The target is a DUF1642 domain-containing protein from Lacticaseibacillus, with the sequence: MSEEKLYAVKNDEGKYWDFGSDNGDFWTVCDNIRPTATCEKEAKQVSASFGGHVVTLVEEPKKVVLTEEQAKIVENANMDKYPASYIFEPARCCDDEKLLIQALANGYTVAKKKRYLLPMEGFGEHQGYSYMEDGIWYINTAPTQDYAVKHGYTVTKDEYDSAPNWVKILKPVEVTDDGIR

The starting design is a 74-residue minibinder: NEIKEMIKIIIIYIEYLIEQIEKTLEKLEKAIKDGKSSKDEIINLAKRLKRLLKQVEIAIQDLIELIKELAKQQ

This is the structural model for those sequences.
Amino acid sequence: MSEEKLYAVKNDEGKYWDFGSDNGDFWTVCDNIRPTATCEKEAKQVSASFGGHVVTLVEEPKKVVLTEEQAKIVENANMDKYPASYIFEPARCCDDEKLLIQALANGYTVAKKKRYLLPMEGFGEHQGYSYMEDGIWYINTAPTQDYAVKHGYTVTKDEYDSAPNWVKILKPVEVTDDGIR
Amino acid sequence: NEIKEMIKIIIIYIEYLIEQIEKTLEKLEKAIKDGKSSKDEIINLAKRLKRLLKQVEIAIQDLIELIKELAKQQ
Repeated sequence: MSEEKLYAVKNDEGKYWDFGSDNGDFWTVCDNIRPTATCEKEAKQVSASFGGHVVTLVEEPKKVVLTEEQAKIVENANMDKYPASYIFEPARCCDDEKLLIQALANGYTVAKKKRYLLPMEGFGEHQGYSYMEDGIWYINTAPTQDYAVKHGYTVTKDEYDSAPNWVKILKPVEVTDDGIR
Repeated sequence: NEIKEMIKIIIIYIEYLIEQIEKTLEKLEKAIKDGKSSKDEIINLAKRLKRLLKQVEIAIQDLIELIKELAKQQ
């Protein structure tokens, strides 16, 4: 399971050797009958005889999980001329240097905080939603839940837990990760 | 009955917004008297006040619509 390696032979045109071809068409983009070998020696013999170079295939490593703040640091580092220096700057990176380096090199996923709608009934065809911005609670109306999510009429659990009593009587509805516009 | 409960919540919300307006006015007065606040900070407090006043207007309009709907049920 671990330590399993597969080998391909790739040429300068971006085509891959078909170890299973029986018709003489050995170099293809994506229609290989057998695109890999389990034996490195077989791949090396093909490379030596027919050109190309051996490519070692490994299982994709699991991506680290970043907070939204950490992800912003990595995004900015990717745009910097000197990404490593960006990450290592003392004012920016403290306890998570290794994590950010791994994220830069191998990619990452972002841990999204769960968000909730706080719907209010009784607005006819529109529904009211309570949310907090800059420490102040507001009520806005929206025609649909998708509209409310798109416009940011949502709260985190921490915001809801700290809300005034008139907000706390509202029943939270968890936002699904739909992303419809 | 559900409309009556929403009317109560909107009234509480309006009272809450009025309290926030009063707090913002106190901060603005202190910032002007103190002379230590930047012009950008004072302008941001004024913008916050403008937003709060607009939210009160919207909440009062919502209250009016709720009252009209309640009257239709009677």

The site comprises a target loop (Met120 to Gly124), strands and their connecting turn (Tyr131 to Thr141), and a patch formed by Pro164, Trp166 and Ile169. Throughout, residues numbered 120 or higher are the target's, and all others are the binder's. On the binder's first helix, Met6 meets the loop, Ile9 and Ile12 cover the patch, and Tyr13 and Tyr16 hydrogen-bond to the backbone of Ile139 and Trp137, respectively. The second helix lies over Ile136 and Tyr138, with Arg51 forming a salt bridge to Glu133. All structures and effects on binding are computed, and none has been tested experimentally. Each variant is compared with the working design, the best found up to that point.

The first variant has alanine in place of Ile12, and predicted affinity increases. Alanine still rests against Trp166, while Tyr16 gains contact with Pro164. The smaller side chain may let the helix settle more closely over this patch. This becomes the working design.

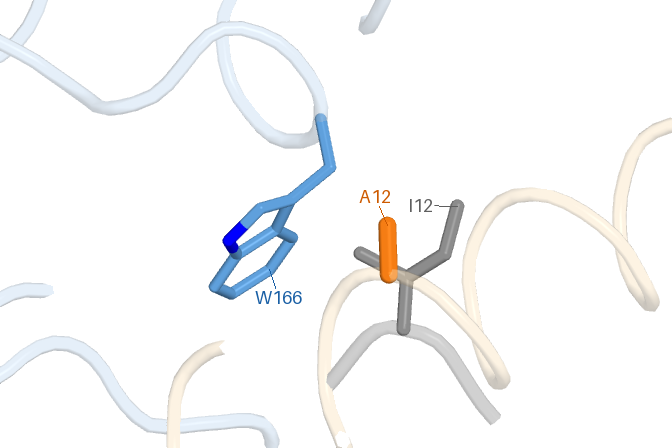
Alanine in place of Ile12 beside Trp166, with the old side chain gray, the new one orange and the target's residues blue. The close-ups each come from a single predicted structure, whose polar contacts are dashed; a bond that most other predictions lack is treated as absent in the text.

With arginine in place of Asn44, predicted binding is essentially unchanged. Neither side chain engages the target consistently. Arg48 gains a hydrogen bond to the Asp134 backbone without evident benefit, and the edit is not kept.

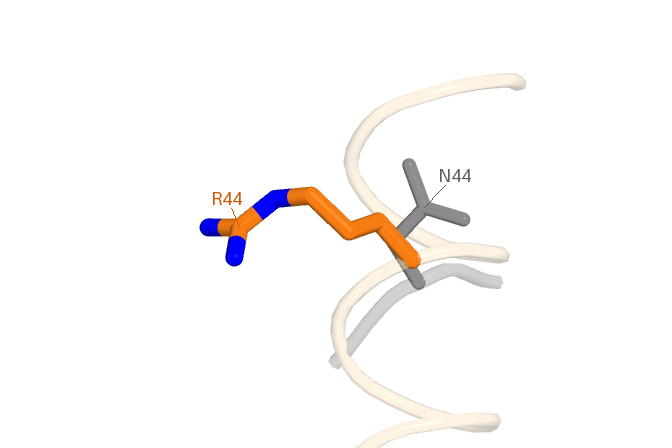
Arginine in place of Asn44, with no target residue near enough to draw.

A variant with lysine in place of both Glu2 and Glu5, tryptophan in place of Arg48 and proline in place of Arg51 is strongly disfavored by the calculation. Lys2 turns a like-charge pairing with Glu121 into a salt bridge, and Lys5 grazes Ile169. However, position 48 leaves Ile136, and position 51 loses both Glu133 and Tyr138. Proline probably also distorts the second helix.

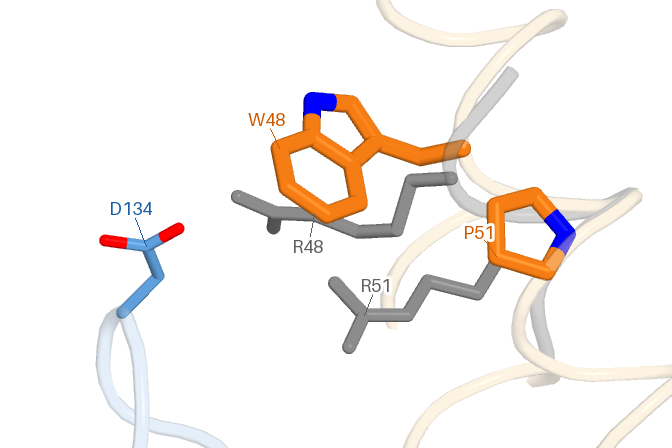
Tryptophan in place of Arg48 and proline in place of Arg51 near Asp134, with the old binder overlaid on the new pose.

Combining valine in place of Ala12, isoleucine in place of Leu17, tyrosine in place of Arg48 and phenylalanine in place of Leu52 greatly reduces predicted binding. Positions 12 and 17 keep their partners, and Phe52 adds Tyr138 to its contact with Ile136. Tyr48 gives up Ile136, though, and Tyr16 loses Pro164 and Trp166, perhaps because the added bulk shifts the helices.

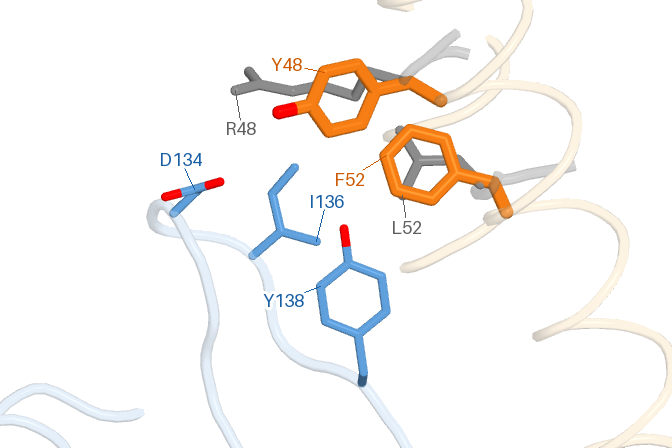
Phenylalanine in place of Leu52 and tyrosine in place of Arg48, with Asp134, Ile136 and Tyr138.

The next variant, with leucine in place of Met6, arginine in place of both Asn44 and Leu66, and glutamate in place of Lys54, is expected to be a stronger binder. Leu6 retains Glu121 but not Met120 or Phe123, Arg66 only brushes Glu121 and Gly122, and positions 44 and 54 stay off the interface. Leu52 gains Tyr138. These contacts do not clearly explain the gain, and all four edits are carried forward together.

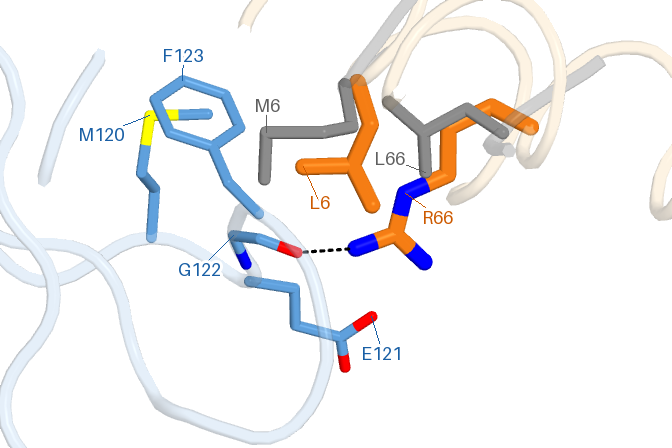
Leucine in place of Met6 and arginine in place of Leu66, beside the loop from Met120 to Phe123.

With phenylalanine in place of both Ile9 and Arg48, glutamine in place of Ile10 and glutamate in place of Asp62, predicted affinity decreases sharply. Phe9 reaches beyond Met120 and Ile169 to Ile139, Trp166 and Leu170, Phe48 keeps Ile136, and Gln10 skims Phe123. Meanwhile position 62 loses Gly122, Leu52 loses Tyr138, and a hydrogen bond from Arg51 to Tyr131 disappears. Broader hydrophobic contact at one position evidently does not ensure a better design.

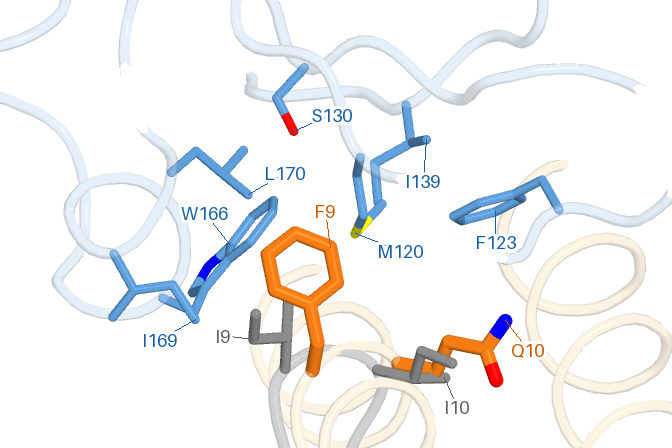
Phenylalanine in place of Ile9 and glutamine in place of Ile10, among residues including Met120, Phe123, Trp166 and Ile169.

Phenylalanine in place of Ile9, lysine in place of Leu52 and methionine in place of both Ile58 and Asp62 are together predicted to destabilize the complex severely. No reliable pose emerges, so new contacts cannot be assigned. One possible cost is placing a charge where Leu52 lay against Tyr138.

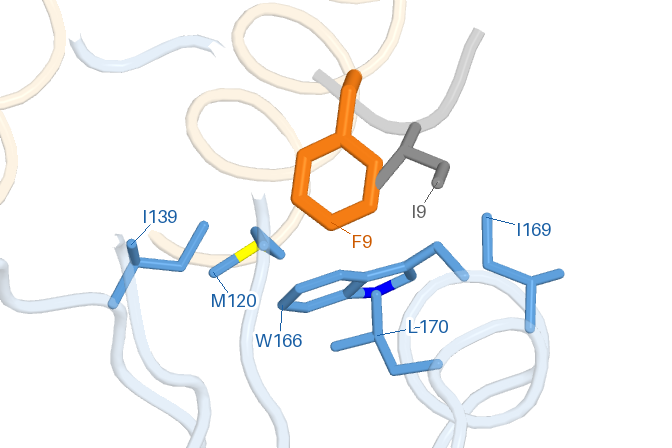
Phenylalanine in place of Ile9, with Met120, Ile139, Trp166, Ile169 and Leu170.

Asparagine in place of Tyr13, as a single edit, greatly reduces predicted binding. The tyrosine lies against Phe123, Tyr138, Ile139 and Trp166 and hydrogen-bonds to the Ile139 backbone, whereas asparagine keeps only Trp166. Gln55 picks up a bond to that backbone, but this apparently cannot replace a large ring spanning the center of the site.

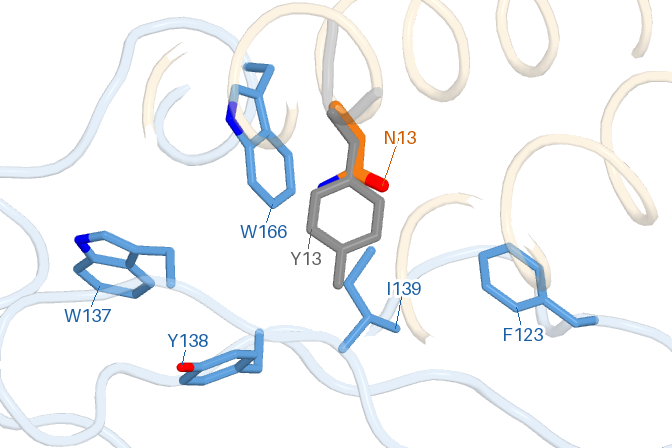
Asparagine in place of Tyr13, with Phe123, Trp137, Tyr138, Ile139 and Trp166.

A variant with glutamate in place of Leu6, phenylalanine in place of Tyr16, lysine in place of Glu54 and leucine in place of Arg66 is expected to be a much weaker binder. The pose changes: positions 6 and 66 leave the loop, and Phe16 meets His126 and Thr141 instead of Trp137, Pro164 and Trp166. Repulsion between Glu6 and Glu121 and loss of the tyrosine's hydrogen bond may both contribute.

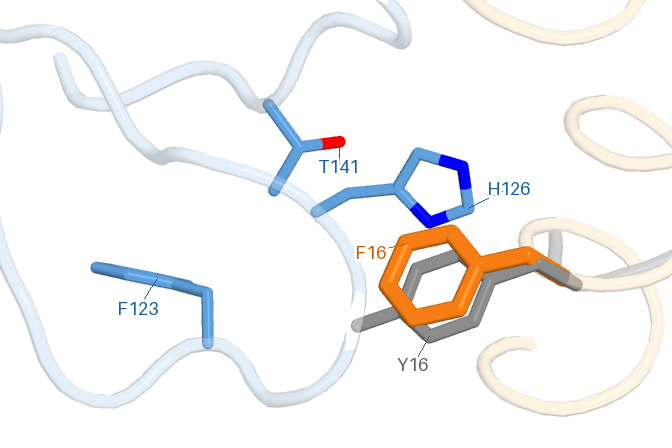
Phenylalanine in place of Tyr16 with Phe123, His126 and Thr141, the old binder overlaid on the new pose.

With lysine in place of Glu15, valine in place of Leu52, histidine in place of Gln55 and phenylalanine in place of Asp62, predicted binding is improved. Where aspartate met Gly122 and Phe123, Phe62 covers Phe123, Ile139, Asn140 and Thr141. His55 keeps Tyr138, Val52 makes only light contact, and Lys15 makes no lasting one. Glu2 also gains a hydrogen bond to the Gly122 backbone. Exchanging a charge for a ring on a partly nonpolar surface is a plausible cause, although no variant isolates it. All four edits enter the working design.

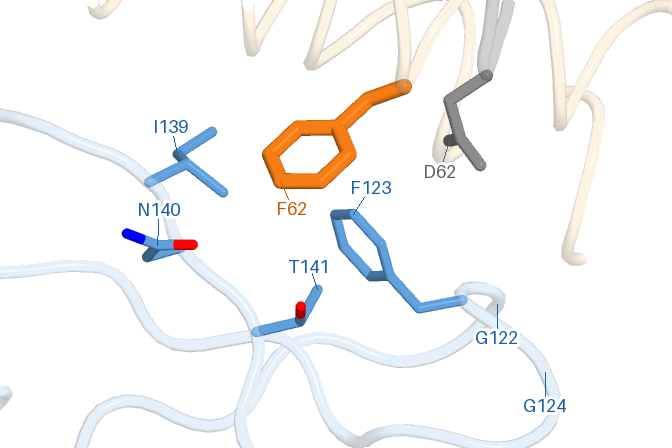
Phenylalanine in place of Asp62, with Gly122 to Gly124 and Ile139 to Thr141.

Glutamine in place of Asp40 leaves predicted affinity about the same. This second-helix position has no persistent contact with either side chain, and Asp40 stays.

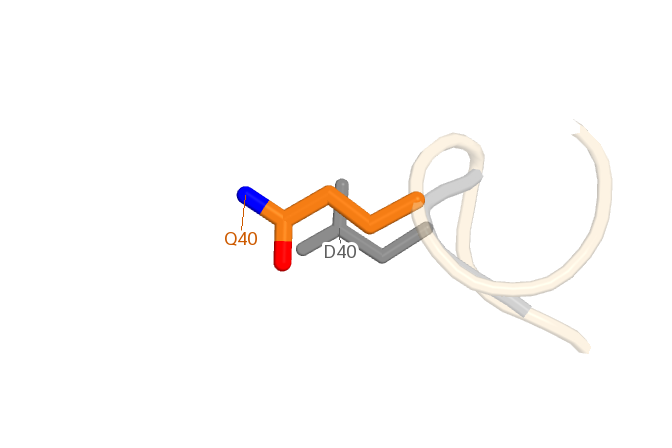
Glutamine in place of Asp40, with no target residue within drawing range.

Asparagine in place of Ala59 is strongly disfavored by the calculation. Neither residue engages the target steadily, so the effect appears indirect. Glu2 loosens from Glu121 and Gly122 and Ile9 loses Trp166, while Arg51 and Val52 gain contact with the strands. A larger, polar side chain may disturb how the two helices fit together.

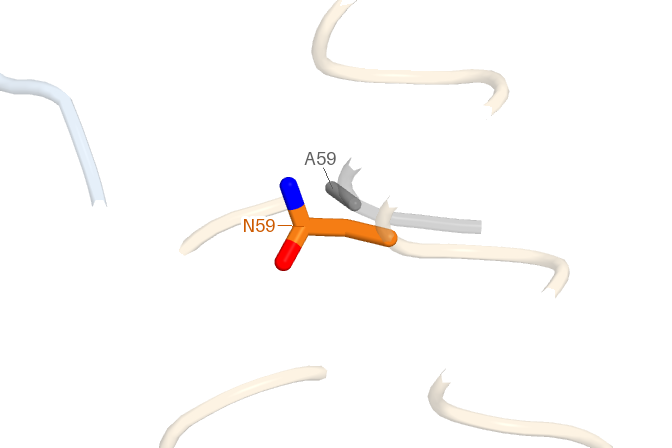
Asparagine in place of Ala59, with no target residue close enough to show.

With arginine in place of Glu2, isoleucine in place of both Leu6 and Leu17, and glutamate in place of Arg51, predicted affinity decreases. Arg2 removes the like charge beside Glu121 but loses the bond to Gly122. Ile6 trades Gly122 for Met120, and Ile17 keeps Tyr138. The likeliest cost is Glu51, which turns the salt bridge with Glu133 into a meeting of negative charges.

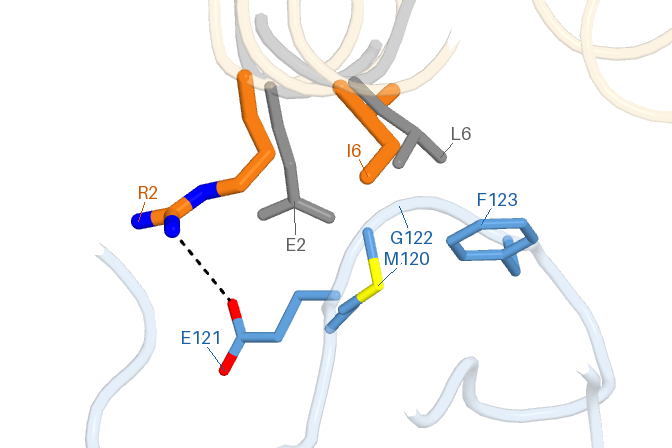
Isoleucine in place of Leu6 and arginine in place of Glu2, beside Met120 to Phe123.

Leucine in place of Ile3 has no appreciable effect on predicted binding. Both of these similar side chains merely graze Gly122, and the working design keeps Ile3.

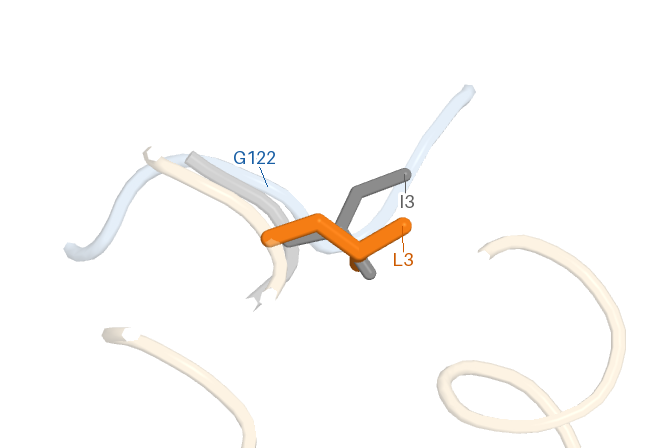
Leucine in place of Ile3, near Gly122.

Aspartate in place of Glu2, glutamine in place of Ala12, lysine in place of Tyr16 and leucine in place of Phe62 are jointly predicted to destabilize the complex greatly. Positions 2, 12 and 16 all disengage, removing the backbone hydrogen bonds to Gly122 and Trp137 and part of the cover over Trp166. Leu62 retains only Phe123. The losses span the site and cannot be assigned to one edit.

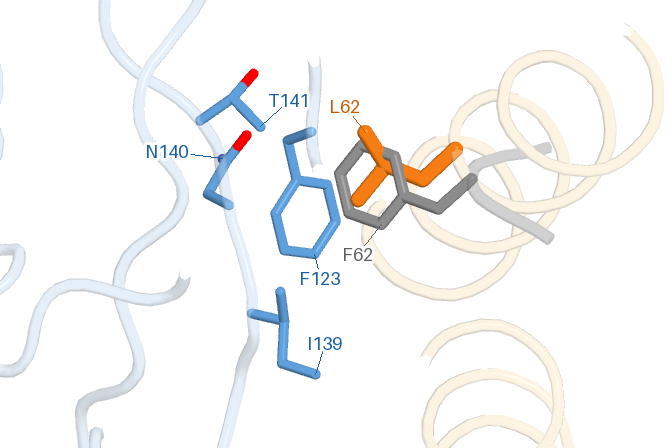
Leucine in place of Phe62, with Phe123, Ile139, Asn140 and Thr141.

A variant with tryptophan in place of Ala12, phenylalanine in place of Tyr16, isoleucine in place of Arg48 and lysine in place of Arg51 is expected to be a far weaker binder. Despite its size, Trp12 loses Trp166. Phe16 keeps Ile136 and Trp137 but lacks the backbone bond and leaves Pro164 and Trp166. Ile48 cannot reproduce the arginine's salt bridge and hydrogen bond with Asp134, although Lys51 preserves the pairing with Glu133.

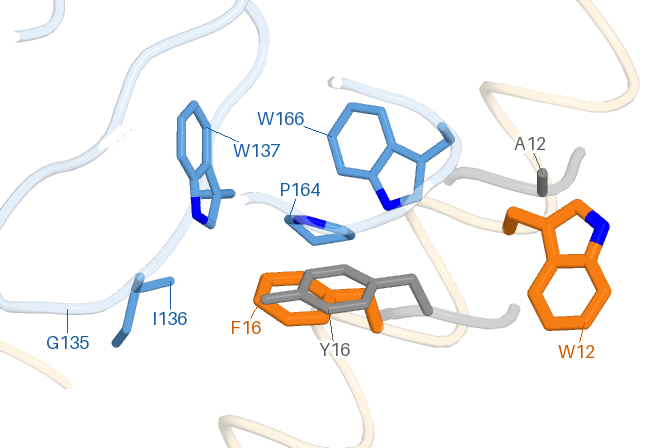
Phenylalanine in place of Tyr16 and tryptophan in place of Ala12, with Gly135 to Trp137, Pro164 and Trp166.

With leucine in place of Ile9, phenylalanine in place of Tyr16, serine in place of Leu17 and asparagine in place of Gln20, predicted binding is reduced. Leu9 adds Met120, but the shorter Ser17 and Asn20 no longer reach Tyr138 and Ile136, respectively. Phe16 loses Trp166 and the bond to Trp137, and Tyr13 moves its own bond from Ile139 to Trp137. The strand thus seems less firmly held.

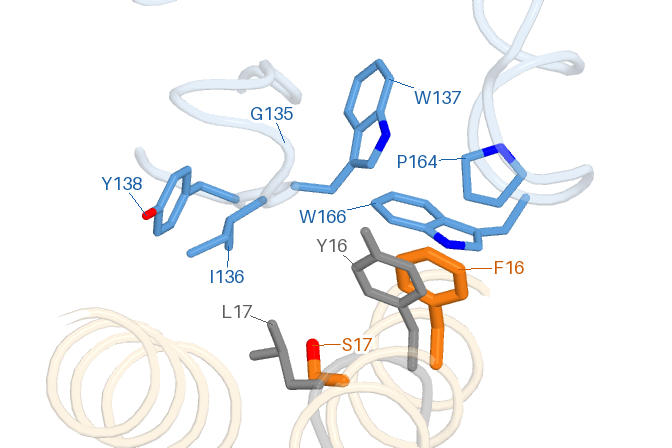
Phenylalanine in place of Tyr16 and serine in place of Leu17, with Gly135 to Tyr138, Pro164 and Trp166.

The best design overall is the working design established by the tenth variant. It differs from the start by Leu6, Ala12, Lys15, Arg44, Val52, Glu54, His55, Phe62 and Arg66. Its predicted binding is far stronger than that of the starting design, and its interface is modeled with confidence.

Its sequence is: NEIKELIKIIIAYIKYLIEQIEKTLEKLEKAIKDGKSSKDEIIRLAKRLKRVLEHVEIAIQFLIERIKELAKQQ

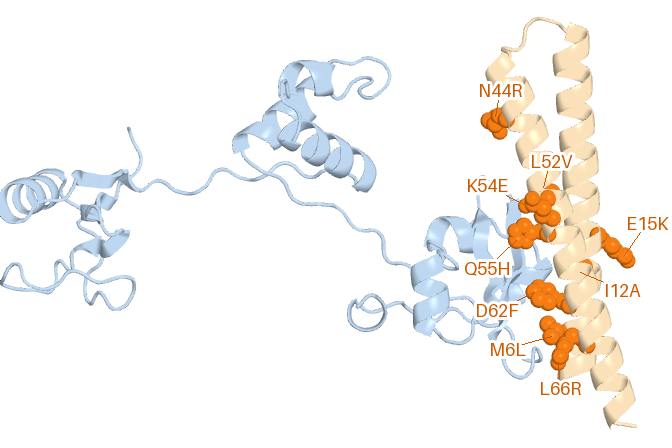
The final complex, with the target pale blue, the binder pale orange and side chains that differ from the start as orange spheres.

The predictions favor a binder that lays two tyrosines, at positions 13 and 16, along the target's strand, with their rings against Trp166 and hydrogen bonds to the backbone of Ile139 and Trp137. The evidence is direct for Tyr13, whereas Tyr16 is replaced only alongside other edits. Around them, the favored residues are a small alanine at 12, aliphatic side chains at 6, 9 and 17, and a glutamine at 20 that reaches Ile136. On the second helix, the calculation prefers positive charges at 48 and 51, facing Asp134 and Glu133. The best combination also has histidine at 55 against Tyr138, phenylalanine at 62 spanning Phe123 and Ile139 to Thr141, and Glu2 and Arg66 bonded to the Gly122 backbone. Asparagine at 13 or 59 is disfavored on its own. On the less certain evidence of combined edits, the predictions also argue against bulk at 12, phenylalanine at 9, loss of the hydroxyl at 16, uncharged residues at 48, and proline or a negative charge at 51.